User: The target is ribosome-binding factor A, a bacterial protein that helps the small ribosomal subunit mature.

Target sequence: MSQLRIEKVQELMKQEISQIILQELKDPRIGFVTVTKVEMTGDLREAKIFVSIMGKDEALKDTLQGLKSSLGFIRREIGKRIRLRFTPEISFALDDSLAYSSHIQELLIGLNRNDKTEE

Starting minibinder: GPFKMNAKDRKIALASLKRAIRKAKKKGPEGSEEIKELVEYGVYLLSQGSENKEKIEKEIIRFVRQ

Folding the sequences together gives this model.
Amino acid sequence: MSQLRIEKVQELMKQEISQIILQELKDPRIGFVTVTKVEMTGDLREAKIFVSIMGKDEALKDTLQGLKSSLGFIRREIGKRIRLRFTPEISFALDDSLAYSSHIQELLIGLNRNDKTEE
Amino acid sequence: GPFKMNAKDRKIALASLKRAIRKAKKKGPEGSEEIKELVEYGVYLLSQGSENKEKIEKEIIRFVRQ
Repeated sequence: MSQLRIEKVQELMKQEISQIILQELKDPRIGFVTVTKVEMTGDLREAKIFVSIMGKDEALKDTLQGLKSSLGFIRREIGKRIRLRFTPEISFALDDSLAYSSHIQELLIGLNRNDKTEE
Repeated sequence: GPFKMNAKDRKIALASLKRAIRKAKKKGPEGSEEIKELVEYGVYLLSQGSENKEKIEKEIIRFVRQ
């Protein structure tokens, strides 16, 4: 029951966030973005929004910056659209399970190399 | 398992792709490489979990040519 409830909320969140990004965000930095899944904590207080983003290094960074700057707006819209005990805190993450062509993988490797080098 | 896009996800993603293609078209010739990337990536993404990749590709190409 609790796990099934979580899965239903995750799917609803995915649908609503996808609509918000498509229809409500006006930030010109946001390019082609697809929400691929939502992972939530068991208490439904935190949600990680996995996205697939098309673009070269600069366009990818611009889209991520536009999405991050929109977190407050997106969270507020979720609170209006989904009846939850608490509106969850949200964050974005890249969905690397969708790496496909060699040029997309090259962009992903560059971003991951910078992260791994800092560690 | 591999990512599969359900029909509702696909409808929303297609709308988003069409919006991105329209924006790239407004750049004139400077947007043509971006349109190629959008088509390639869009066909790959929208085909996940679909048995009709050719239909999806034809729809996207038809939209590009409008």

What is the site like?

Reply: It spans a target helix carrying E11, K14, S18 and L22, a loop with G31 and F32, strands bearing T34, T36 and S52, and the region around M54 and L98. The binder meets it with two helices and an N-terminal loop. All structures and outcomes here come from a structural model: plausible predictions, but untested.

User: What does A15V/R19Y do to the binder?

Reply: The predicted effect is negative. In helix 1, A15 grazes target L22, while R19 packs against it and hydrogen-bonds to its backbone. The candidate cannot be placed reliably; two bulkier shapes may crowd this spot.

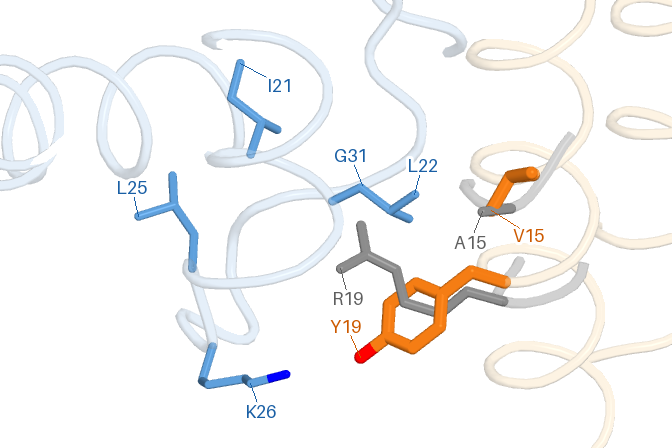
A15V/R19Y near target L22, L25 and K26, with old side chains gray, new ones orange and target residues blue. In every panel, a dashed line is a polar contact in that particular model; a bond that most other predictions lack is treated as absent in the text.

User: And I12V/Y44W?

Reply: It underperforms in silico. I12 in helix 1 rests on target S18 and Q19, and Y44 in helix 2 on target Y100. Valine shortens one contact residue and tryptophan enlarges the other, but the placement is too uncertain to blame either.

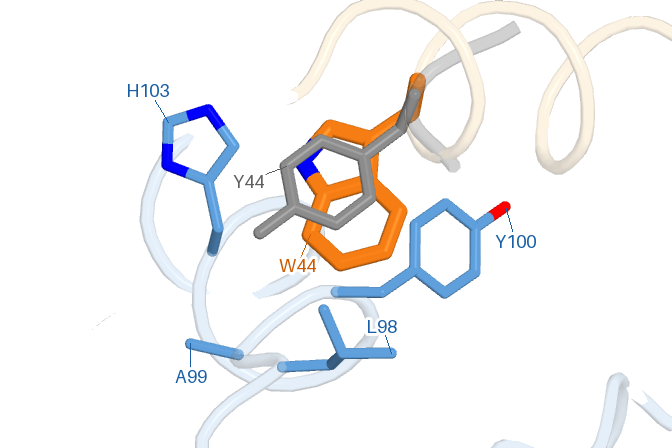
Y44W beside target L98, Y100 and H103.

User: What about S16N/K18R?

Reply: This is a poorer predicted binder, with no dependable pose. S16 lies against target F32, whereas K18 has no steady partner. Asparagine may fit badly beside the ring, though its effect is not isolated.

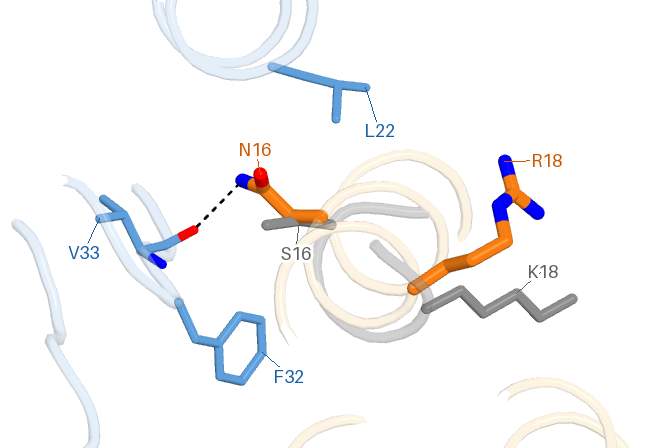
S16N/K18R near target L22, F32 and V33.

User: K23S alone?

Reply: A predicted loss. K23 in helix 1 brushes target P28 and I30, and serine reaches neither. That faint contact may matter, or serine may support the helix less well.

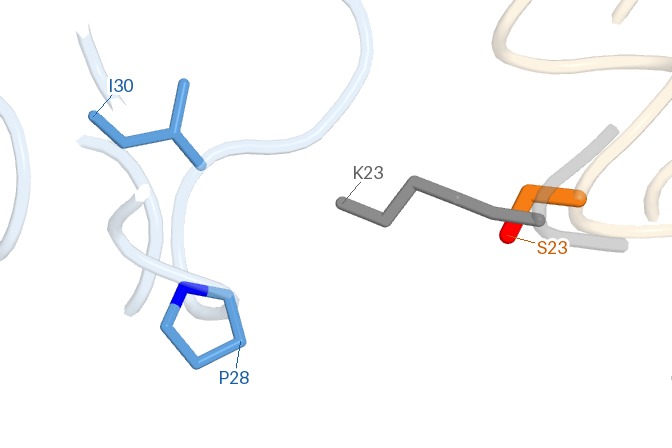
K23S near target P28 and I30.

User: How does S16A/L38V fare?

Reply: It is predicted to bind far more weakly. Both original residues pack on target F32, and L38 in helix 2 also meets target M54. The pose becomes uncertain; shorter, branched valine may leave that greasy patch underfilled.

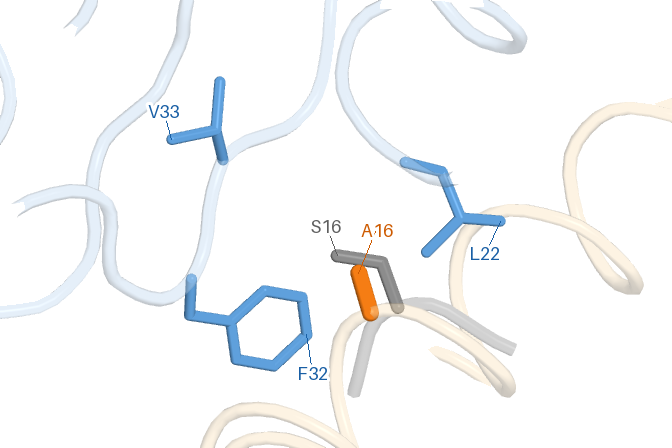
S16A beside target L22, F32 and V33.

User: What happens with D9Y?

Reply: The predicted effect is strongly negative. D9 in helix 1 forms a salt bridge with target K14, despite the like charge of target E11 nearby. Tyrosine yields no reliable pose, suggesting that the bridge, or the small size, outweighs the repulsion.

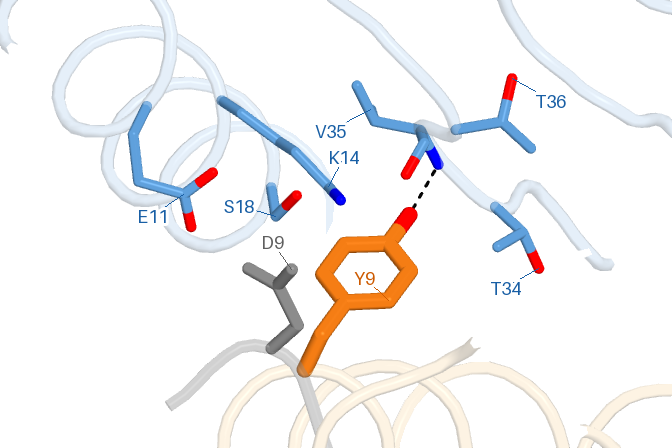
D9Y among target E11, K14 and T34.

User: And R19K?

Reply: It outperforms in silico and becomes the incumbent. Lysine keeps the hydrogen bond to target L22's backbone, but loses the packing there and approaches the like charge of target K26. These contacts do not explain the gain.

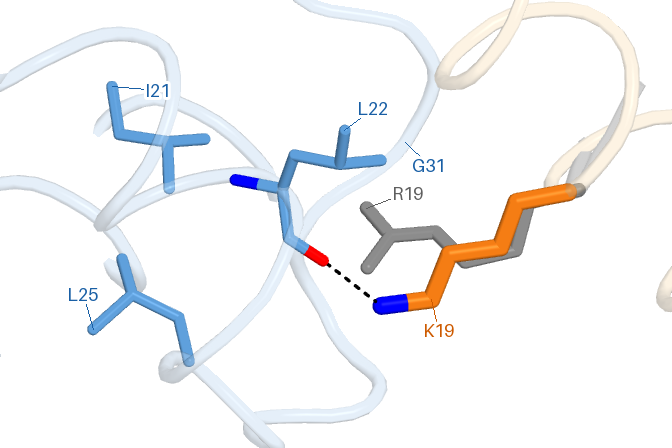
R19K beside target I21, L22 and L25.

User: With K19 in place, what does G1S/Q48E do?

Reply: It is predicted to bind more weakly. Neither loop position holds a steady target contact before or after, but binder Y44 loses its packing on target Y100, so the effect may be indirect.

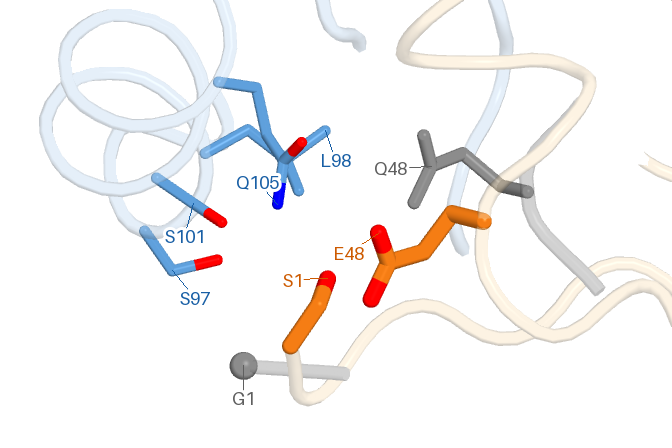
G1S/Q48E with target S97, L98 and S101.

User: E37P/E40Y?

Reply: A large predicted loss, with no trustworthy placement. E37 packs on target M54, while E40 has no steady contact. Proline lacks a backbone amide hydrogen and could distort helix 2, although the tyrosine may contribute.

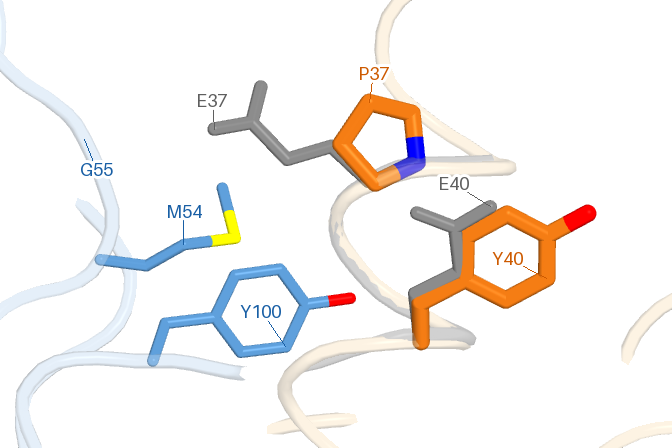
E37P/E40Y overlaid on the earlier pose, near target M54, G55 and Y100.

User: What about K8Q/L17V?

Reply: This is a much poorer predicted binder. In helix 1, Q8 still packs on target Q15 and V17 on target F32, and binder Y44 adds a contact with target A99. The contacts leave a drop this large unexplained.

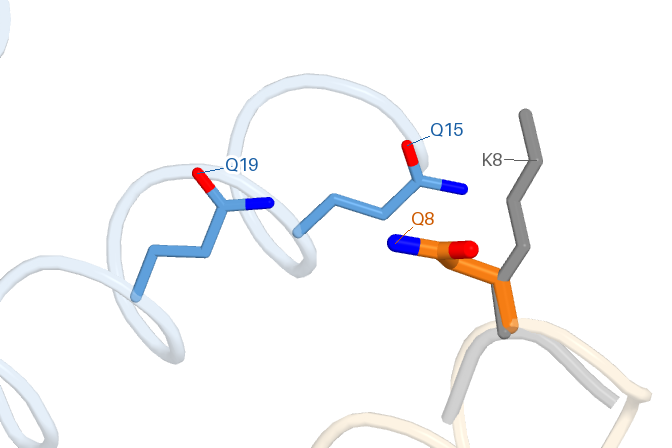
K8Q beside target Q15 and Q19.

User: And N6Y/L45T?

Reply: It underperforms badly in silico. N6 in the N-terminal loop hydrogen-bonds to target E11, and L45 in helix 2 covers target F32 and T34. No pose is convincing; losing either the amide or the hydrophobic cover could be responsible.

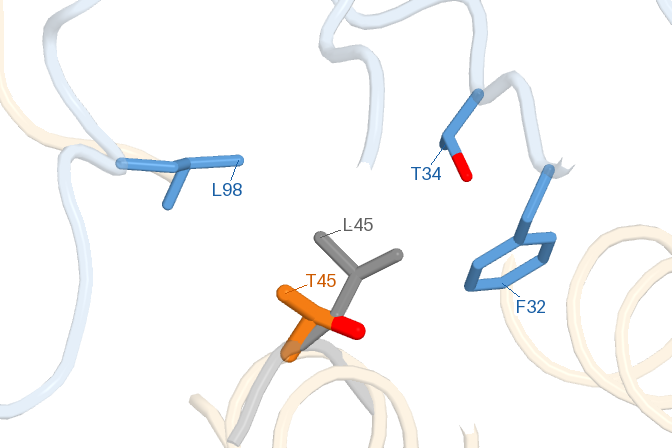
L45T overlaid on the earlier pose, beside target F32, T34 and L98.

User: How about L17Y/E40L?

Reply: The predicted effect is sharply negative, and the docking is unresolved. L17 sits on target F32, where tyrosine may be too large. E40 has no steady partner, yet leucine's share cannot be separated.

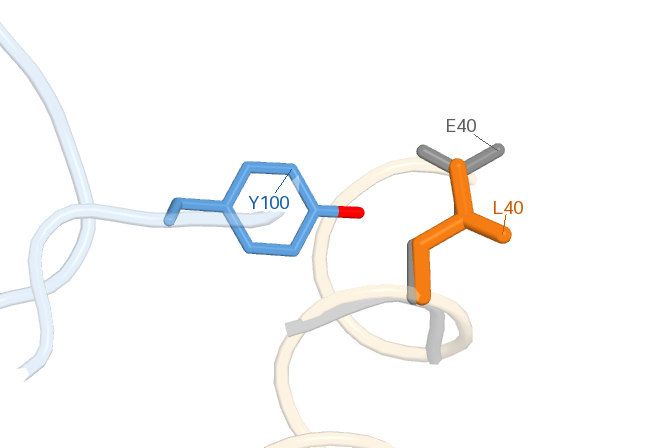
E40L overlaid on the earlier pose, near target Y100.

User: F3T/S16V?

Reply: It is predicted to bind much more weakly. F3 in the N-terminal loop packs on target T36 and L98, and S16 on target F32. The model finds no firm arrangement; threonine probably cannot replace the ring, and valine may crowd position 16.

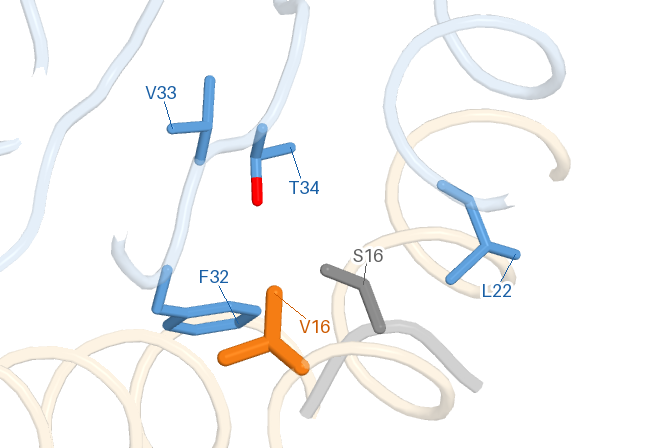
S16V overlaid on the earlier pose, beside target L22, F32 and T34.

User: What does L45I do?

Reply: The predicted effect is about neutral, so the incumbent stays. Isoleucine keeps leucine's packing on target F32 and T34 and also reaches target L98. Either hydrophobic shape seems acceptable.

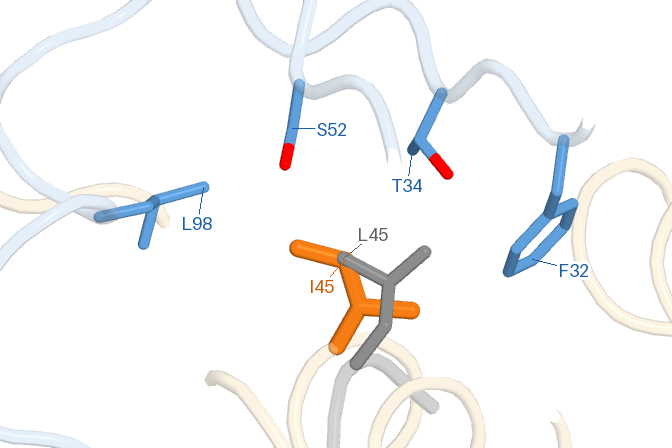
L45I beside target F32, T34 and L98.

User: And A20Q/Y44F?

Reply: A predicted gain, and both mutations join the incumbent. A20 in helix 1 only skims target F32, whereas glutamine packs on target G31 and F32 and hydrogen-bonds to the G31 backbone. F44 keeps the contact with target Y100 without a hydroxyl. Glutamine's added reach is a plausible cause, but neither mutation is tested alone.

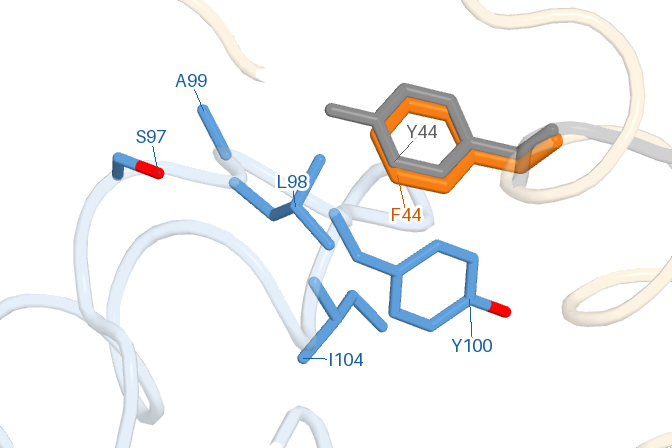
Y44F beside target L98, A99 and Y100.

User: What about K23S/E40D?

Reply: Predicted binding is essentially unchanged, and neither mutation is kept. The shorter side chains give up light contacts: K23's with target P28 and I30, and E40's with target Y100. K23S alone is unfavorable in the starting design, so its cost seems to depend on context.

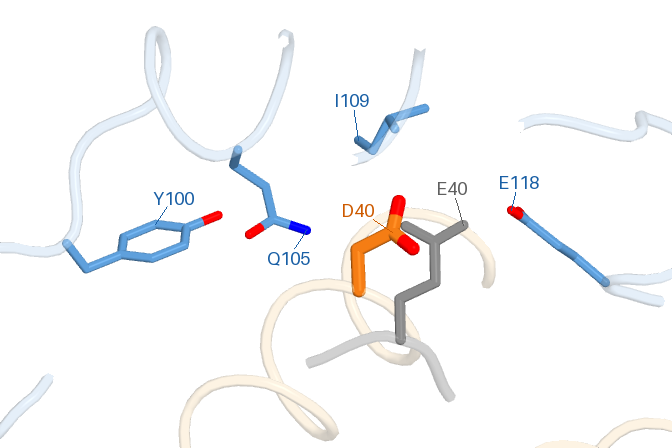
E40D near target Y100 and Q105.

User: E34L/L45I?

Reply: It is predicted to bind more tightly and becomes the incumbent. E34 in helix 2 has no steady contact, while leucine just reaches target M54. I45 retains the packing on target F32 and T34, and binder K19 again lies near target K26. L45I is neutral in an earlier background, which points tentatively to E34L and a more hydrophobic neighbor for the methionine.

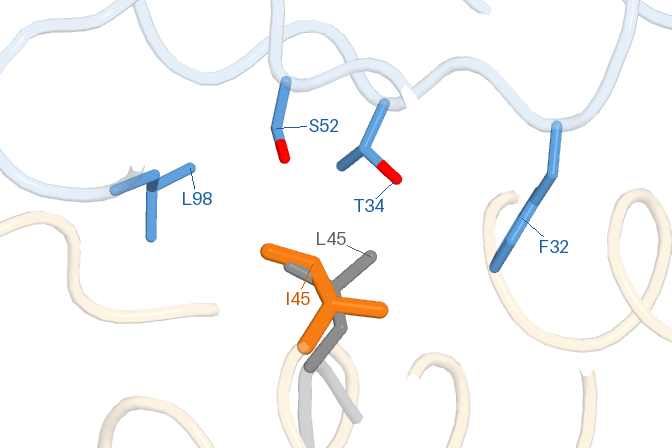
L45I beside target F32, T34 and S52.

User: Which design comes out best overall?

Reply: The one carrying R19K/A20Q/E34L/Y44F/L45I. It is a far better predicted binder than the start, with a confidently modelled interface.

Its sequence: GPFKMNAKDRKIALASLKKQIRKAKKKGPEGSELIKELVEYGVFILSQGSENKEKIEKEIIRFVRQ

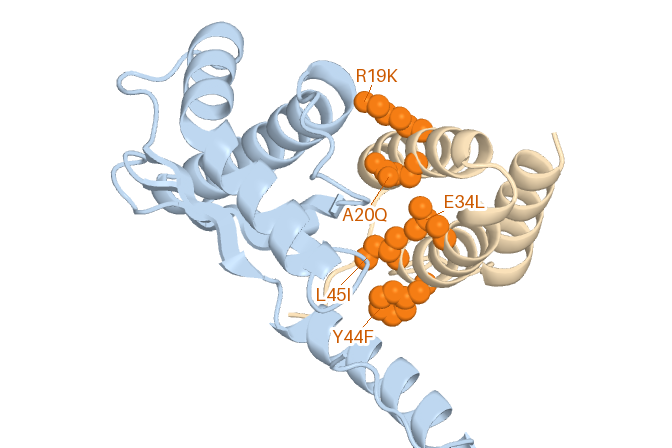
The final complex, with the target pale blue, the binder pale orange and mutated side chains as orange spheres.

User: What does this target want from a binder?

Reply: The predictions favor a snug surround for target F32, supplied by binder S16, L17, Q20, L38, Y41 and I45. Position 45 accepts leucine or isoleucine. Target M54 is met by binder E37, L38, Y41 and, lightly, L34, while binder F3 and F44 put aromatic rings against target L98. Binder I12 covers target S18 and Q19.

Around this packing, the best design has polar side chains with specific partners: binder D9 with target K14, N6 with target E11, Y41 with target S52, and K19 and Q20 with the backbones of target L22 and G31.

The predictions argue against replacing binder D9's carboxylate with a bulky ring. More tentatively, since the evidence comes from paired mutations, they disfavor replacing S16, resizing L17, shrinking F3, I12 or L38, making position 45 polar, and putting proline in helix 2.